Changes to a nanobody against a Dyadobacter LuxR-type domain

A tryptophan on a helix, with leucines nearby and charged residues further along the chain, marked the site on the target, an HTH luxR-type domain-containing protein from Dyadobacter. All structures and binding outcomes described here were computed, not measured.

Target sequence: MSENSLLTFLDNNNSWQDLAQLLRLTKREWEVVVLLSRGLGTSDIATIICVEPKSVDNYRCKIAGKLKLKGRNKLFFYCLYNRDMLEQIYRQLLSI

Starting nanobody: QVQLQQSGGGLVQAGGSLRLSCAASGRTSSTFYVGWFRQAPGKEREFVGGILIRSGSTTYADSVRGRFTISRDDAKATVYLQMNSLKPEDTAVYYCATITVEDEEDTFRFEEIWGQGTQVTVSS

Predicted starting complex, target first:
Amino acid sequence: MSENSLLTFLDNNNSWQDLAQLLRLTKREWEVVVLLSRGLGTSDIATIICVEPKSVDNYRCKIAGKLKLKGRNKLFFYCLYNRDMLEQIYRQLLSI
Amino acid sequence: QVQLQQSGGGLVQAGGSLRLSCAASGRTSSTFYVGWFRQAPGKEREFVGGILIRSGSTTYADSVRGRFTISRDDAKATVYLQMNSLKPEDTAVYYCATITVEDEEDTFRFEEIWGQGTQVTVSS
Repeated sequence: MSENSLLTFLDNNNSWQDLAQLLRLTKREWEVVVLLSRGLGTSDIATIICVEPKSVDNYRCKIAGKLKLKGRNKLFFYCLYNRDMLEQIYRQLLSI
Repeated sequence: QVQLQQSGGGLVQAGGSLRLSCAASGRTSSTFYVGWFRQAPGKEREFVGGILIRSGSTTYADSVRGRFTISRDDAKATVYLQMNSLKPEDTAVYYCATITVEDEEDTFRFEEIWGQGTQVTVSS
């Protein structure tokens, strides 16, 4: 199931570029991405990673810039819609 | 660093088969994804297929699905592209490329590494 989601993401002509954008995220940015993909908002994320909510907002802004996602809540919905793919990539990153 | 050496390729009649090799050396344990690309004269480079190294799962462009197969030999750190039922339209320079990721203190170190390319020519 989860392998199929990552494979679907990779099965297109732009997959190489799209993967590279995600792999440039820092470890902290990945934590925020994964928590967003689980439906958590800024205040819950701030509590979980032990930072101020403003710091989470700054992370979200930086992630959105790196992923070229512009518009209110675009990052949140991107992470929700792509949860299985994002978690598959993150799991592989943690195993290295 | 990872270094890639391609081999295989050449001239083959339509309907024939070839196997391309992409041998990695250096810090090969950091390889995340290996892709095959091709570029015909006057055309843009296009994705042919790829393999996730950890799982062995493969993907293919529609134009080659069912005819091309990607496999790997982990002991030799080598990825293969088996090309069957070749058509003149498959004539191109073929490239392998790797995405590597290493765990560093505050981030993941991403690198993209390309092979030198190999010519495949399919005659009618």

Numbering is sequential along each chain. Each trial changed the working design, the best nanobody so far, and was compared with it.

The first trial changed Phe110 to Tyr in CDR3, where the ring lay against target Ala20, Leu23 and Arg24. Predicted affinity was higher, and this became the working design. Tyrosine kept the same partners, while binder Ile99 lost target Leu19. Its hydroxyl may have suited the polar surroundings of the arginine, though no new hydrogen bond appeared.

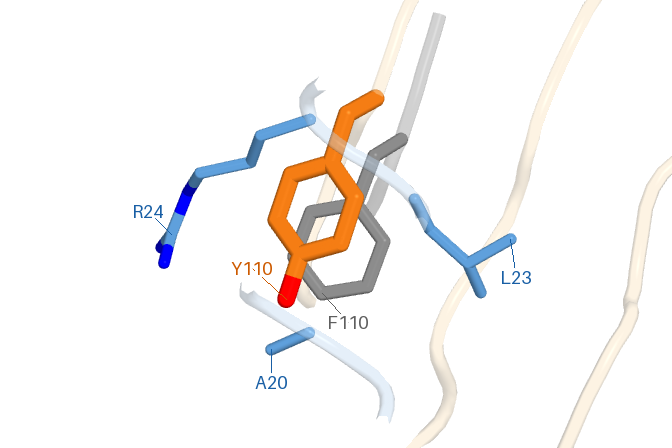
Phe110 to Tyr beside target Ala20, Leu23 and Arg24, with the old side chain gray, the new one orange and target residues blue. Throughout, dashed lines are the polar contacts of just the one model drawn; a bond that most other predictions lack is treated as absent in the text.

Asp106 in CDR3, which only grazed target Lys27, was changed to Thr. Predicted affinity was about the same, and Asp stayed. Threonine was equally peripheral, and a new hydrogen bond between binder Asp62 and target Asn13, involving backbone, brought no evident benefit.

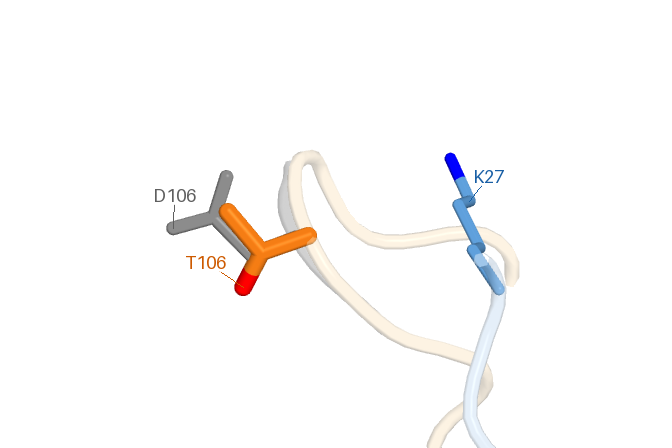
Asp106 to Thr near target Lys27.

The next trial changed Asp106 to Lys, reversing the charge beside target Lys27. Predicted binding was again essentially unchanged, and Asp was retained. Lysine brushed target Thr26 and Lys27, while binder Glu105 lost its backbone bond to Lys27. Charge at position 106 apparently mattered little.

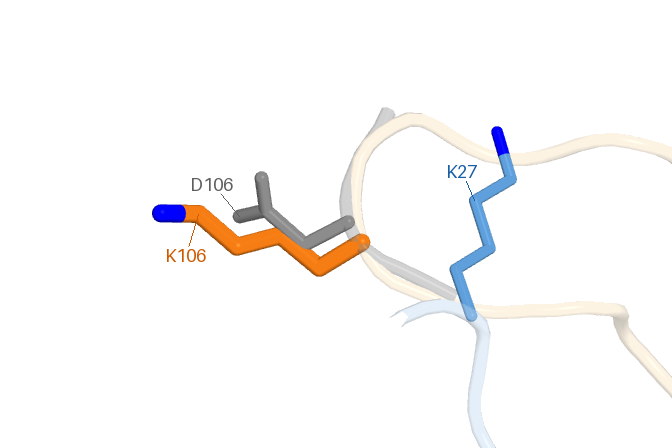
Asp106 to Lys near target Lys27.

Arg54 to Lys, Asp106 to Thr and Tyr110 to Phe were tried together. Arg54, in CDR2, had packed against target Gln92 and hydrogen-bonded to Ser95; the other two had adjoined the stretch from Ala20 to Lys27. The variant was predicted to bind more weakly and was dropped. Lys54 bonded to Ser95 but left Gln92, Thr106 stayed peripheral, and Phe110 kept its partners. Undoing the earlier tyrosine gain plausibly contributed.

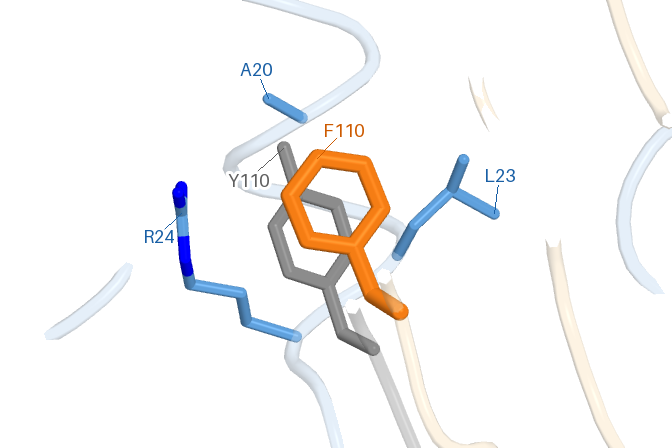
Tyr110 to Phe beside target Ala20, Leu23 and Arg24.

Tyr33 to Phe removed a hydroxyl from a CDR1 ring resting on target Trp16 and Leu19. Predicted affinity was far lower, and Tyr stayed. No reliable bound arrangement emerged, and the earlier contacts did not explain such sensitivity to a small change.

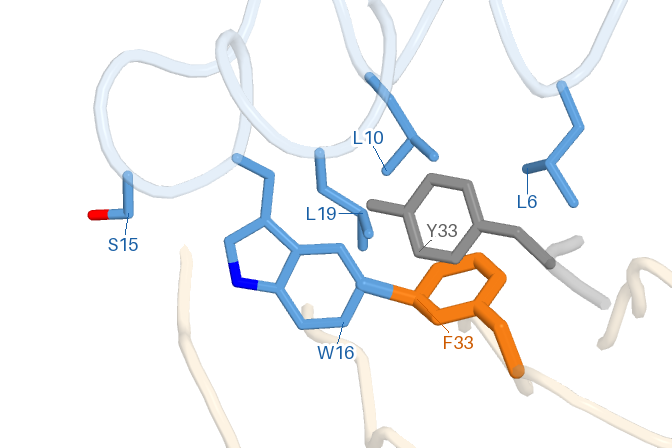
Tyr33 to Phe near target Leu10, Trp16 and Leu19.

One trial combined Thr59 to Ala in CDR2 with Phe108 to Met and Tyr110 to Asp in CDR3. Thr59 had touched target Leu10 and Asp11, Phe108 had covered Lys27, Trp30 and Leu93, and Tyr110 had met Ala20, Leu23 and Arg24. The combination was predicted to bind much more weakly and was discarded. The complex could not be modelled confidently. Removing both rings and placing a charge near Leu23 may have undermined the packing.

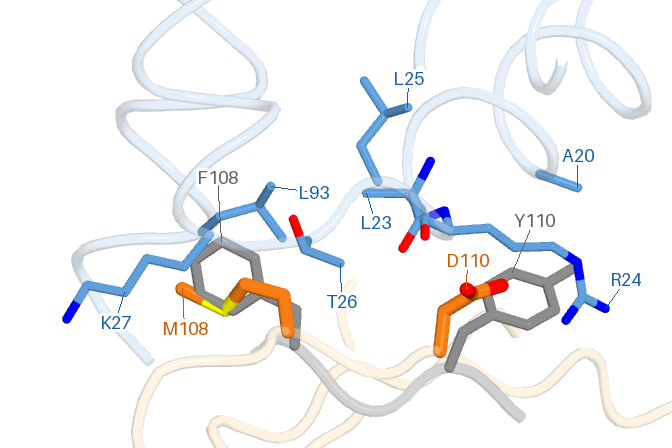
Phe108 to Met and Tyr110 to Asp near target Leu23, Arg24, Lys27 and Leu93.

Ile99, a CDR3 residue against target Trp16 and Ala20, was changed to Tyr. Predicted affinity fell sharply, so Ile remained. Tyrosine hydrogen-bonded to Trp16 and reached Leu19 and Leu23, but binder Glu112 lost its bond to Trp16, Phe32 left target Leu19, and Asp103 left target Ile96. With these neighbours, the ring seemed to gain contacts at their expense.

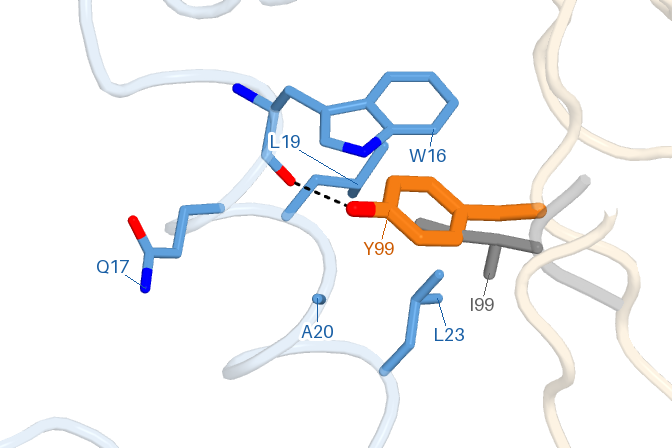
Ile99 to Tyr beside target Trp16, Leu19, Ala20 and Leu23.

Phe32 to Ile, Glu104 to Tyr and Tyr110 to Ser followed. Phe32, in CDR1, had spanned target Leu19, Leu23, Gln92 and Leu93, Glu104 in CDR3 had a backbone bond to Lys27, and Tyr110 had covered Ala20, Leu23 and Arg24. The variant had far lower predicted affinity and was set aside. Ile32 missed Leu19, Tyr104 made no lasting contact, and Ser110 only skimmed Leu23. CDR2 contacts also thinned, suggesting a widespread loss of packing.

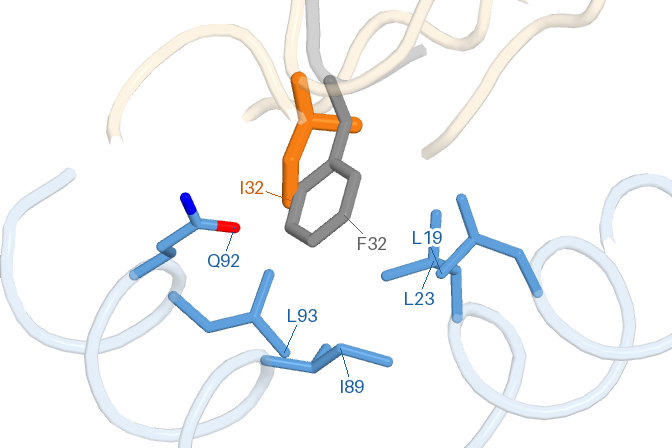
Phe32 to Ile among target Leu19, Leu23, Gln92 and Leu93.

Another trial made Thr59 to Pro, Glu105 to Tyr and Glu112 to Thr. Thr59 had met target Leu10 and Asp11. In CDR3, Glu105 had a backbone bond to target Lys27, and Glu112 had a hydrogen bond to Trp16 and a salt bridge with Arg24. Predicted binding was much weaker, and none was kept. The nanobody's placement became uncertain. Proline could have distorted the backbone, or the short, neutral Thr112 could have failed to replace the glutamate.

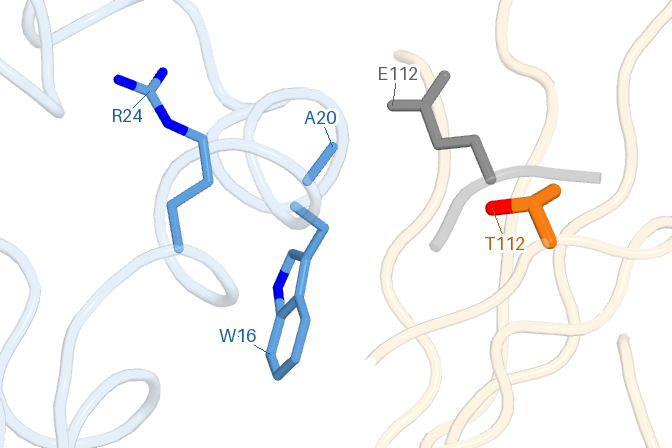
Glu112 to Thr near target Trp16, Ala20 and Arg24.

Leu52 to Trp enlarged a CDR2 side chain touching target Leu6 and Leu10. Predicted affinity was far lower, and Leu stayed. Tryptophan kept only Leu6, and binder Thr59 lost target Asp11. The broad ring probably fitted poorly where leucine had reached both partners.

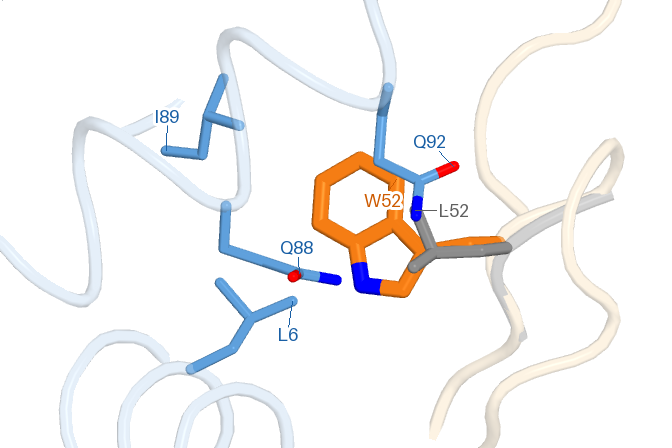
Leu52 to Trp near target Leu6, Ile89 and Gln92, with the old binder laid onto the new pose.

Tyr33, against target Trp16 and Leu19, was next changed to Ile. This variant was predicted to bind more weakly and was not kept. Isoleucine held both partners, but binder Phe32, Leu52 and Arg54 lost packing on target Leu19, Leu10 and Gln92, respectively. Since Phe had also fared poorly, hydrophobicity alone appeared insufficient here.

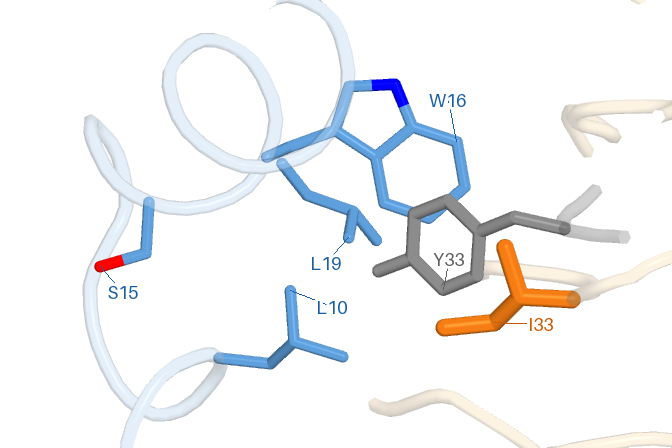
Tyr33 to Ile near target Leu10, Trp16 and Leu19.

Arg54 to Lys was combined with Glu105 to Gln and Thr107 to Ile. Arg54 had engaged target Gln92 and Ser95, Glu105 had its backbone bond to Lys27, and Thr107 in CDR3 had grazed Thr26 and Lys27. Predicted affinity dropped steeply, and the set was discarded. Gln105 kept the bond and Ile107 packed against Thr26, but Lys54 hardly reached Ser95. That loosened contact was a possible cause, although no change was isolated.

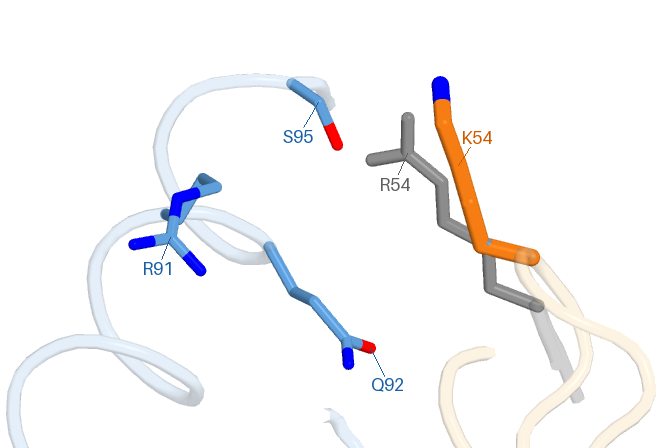
Arg54 to Lys near target Arg91, Gln92 and Ser95.

Ala97, at the base of CDR3 and against target Trp16, was changed to Met. The variant was predicted to bind far more weakly, so Ala remained. No dependable complex was obtained, perhaps because the longer side chain took space the tryptophan needed.

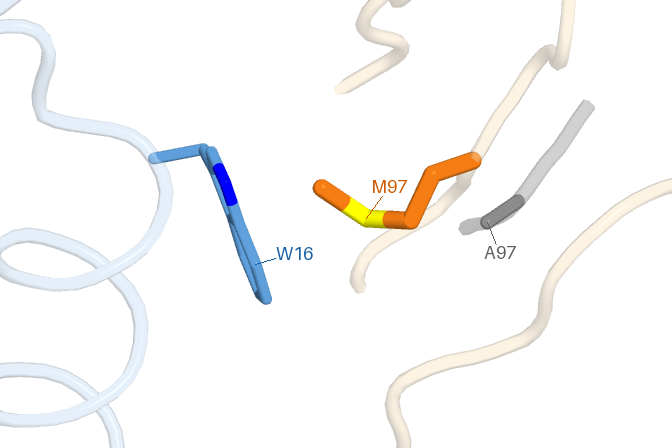
Ala97 to Met beside target Trp16.

Ala97 to Ile put a branched side chain at the same contact with target Trp16. Predicted affinity was also far lower, and Ala was kept. The binding mode was again unresolved. Both results suggested room for only a small residue.

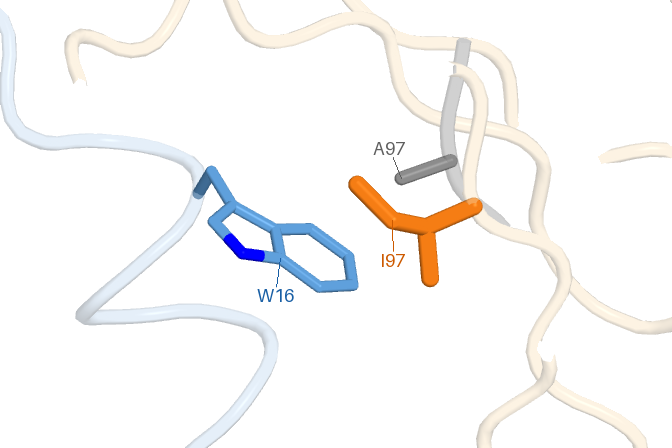
Ala97 to Ile beside target Trp16.

Ile99 to Leu, Phe108 to Tyr and Tyr110 to Val were made together in CDR3. Ile99 had touched target Trp16 and Ala20, Phe108 had met Lys27, Trp30 and Leu93, and Tyr110 had covered Ala20, Leu23 and Arg24. This variant was predicted to bind more tightly and became the working design. Leu99 added Leu19 and Leu23, Tyr108 kept its partners, and Val110 gave up Ala20. Binder Thr59 gained a hydrogen bond to target Asp11, and Asp106 one to the Lys27 backbone. The leucine and valine may have shared the helix surface better, but the gain belonged to the set.

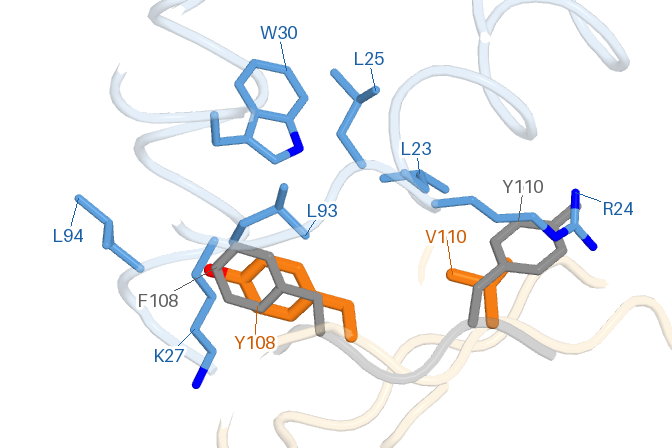
Phe108 to Tyr and Tyr110 to Val near target Leu23, Arg24, Lys27, Trp30 and Leu93.

Arg54 to Lys, Leu99 to Tyr and Glu104 to Gly came next. Arg54 had contacted target Gln92 and Ser95, Leu99 had spanned Trp16, Leu19, Ala20 and Leu23, and Glu104 had its backbone bond to Lys27. Predicted affinity barely moved, and the working design stood. Lys54 engaged Gln92, Tyr99 added hydrogen bonds to Trp16, and Gly104 kept the backbone bond. Binder Phe32 traded target Leu19 for Ile89 and Leu93. The smaller Val110 may have left room for Tyr99 this time, though other changes could have compensated.

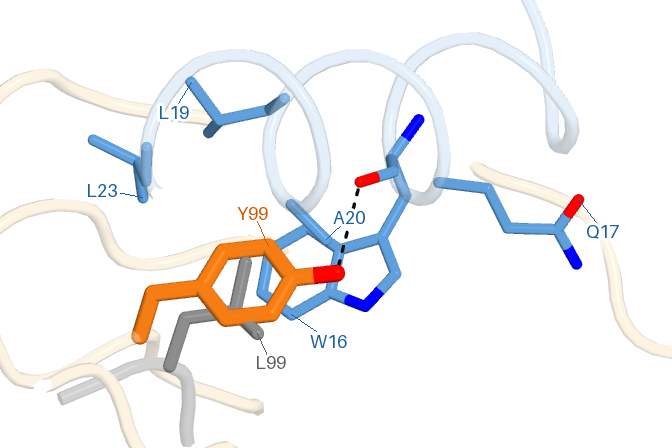
Leu99 to Tyr beside target Trp16, Leu19, Ala20 and Leu23.

Asp103 in CDR3, which formed a salt bridge with target Lys27 and touched Ile96, was changed to Ser. Predicted affinity was higher, and the change was carried forward. Serine hydrogen-bonded to Lys27 and still met Ile96. A neutral hydroxyl was probably easier than a carboxylate to shield from water beside that isoleucine.

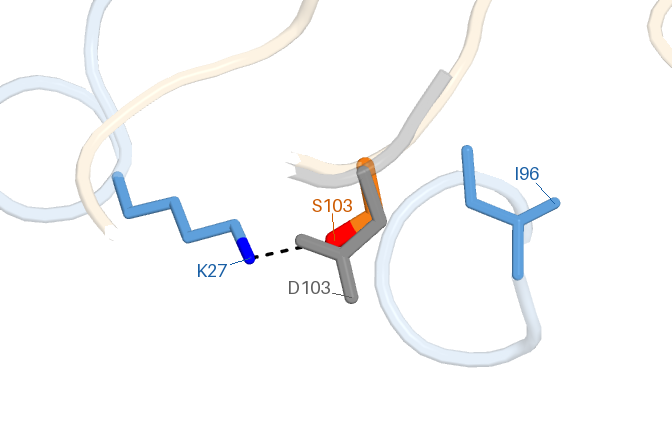
Asp103 to Ser beside target Lys27 and Ile96.

Val110 to Ile lengthened a side chain lying against target Leu23 and Arg24. Predicted affinity was lower, and Val stayed. Isoleucine kept Leu23 but lost Arg24. Since larger rings had reached both in earlier designs, shape probably mattered more than size.

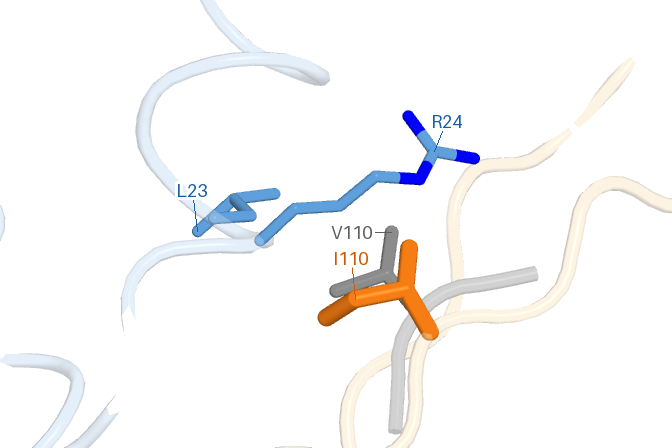
Val110 to Ile beside target Leu23 and Arg24.

The best design differed from the start by Ile99 to Leu, Asp103 to Ser, Phe108 to Tyr and Phe110 to Val. It was predicted to bind far more tightly, with a confidently modelled interface.

Final nanobody: QVQLQQSGGGLVQAGGSLRLSCAASGRTSSTFYVGWFRQAPGKEREFVGGILIRSGSTTYADSVRGRFTISRDDAKATVYLQMNSLKPEDTAVYYCATLTVESEEDTYRVEEIWGQGTQVTVSS

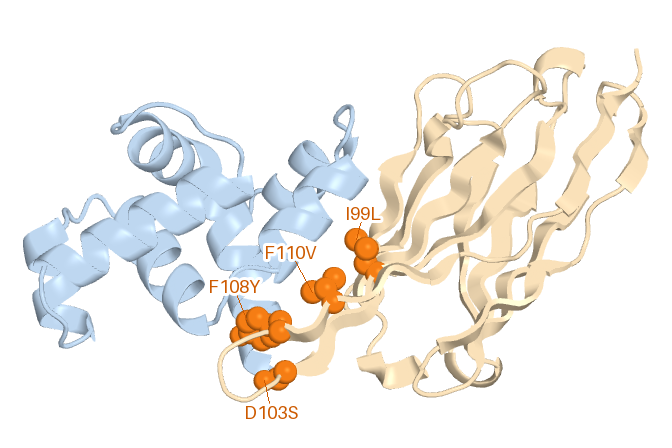
The final complex, with the target pale blue, the binder pale orange and side chains differing from the start as orange spheres.

Overall, the predictions favored a close enclosure of target Trp16 by binder Tyr33, framework Phe37, a small Ala97, Leu99 and a hydrogen-bonding Glu112. Nonpolar side chains suited the target's leucines, with Leu52 against Leu6 and Leu10, Phe32 against Leu19 and Leu23, and Val110 against Leu23 and Arg24. An aromatic residue at binder position 108 covered target Lys27, Trp30 and Leu93, though its role was never tested alone.

At the polar edges, the favored design placed Arg54 at target Ser95, Thr59 and framework Arg65 at Asp11, and a neutral Ser103 at Lys27, while position 106 tolerated varied charge. The predictions argued against replacing Tyr33 with Phe or Ile, enlarging Ala97 or Leu52, lengthening Val110 to Ile, or placing Tyr at position 99 alongside Tyr110.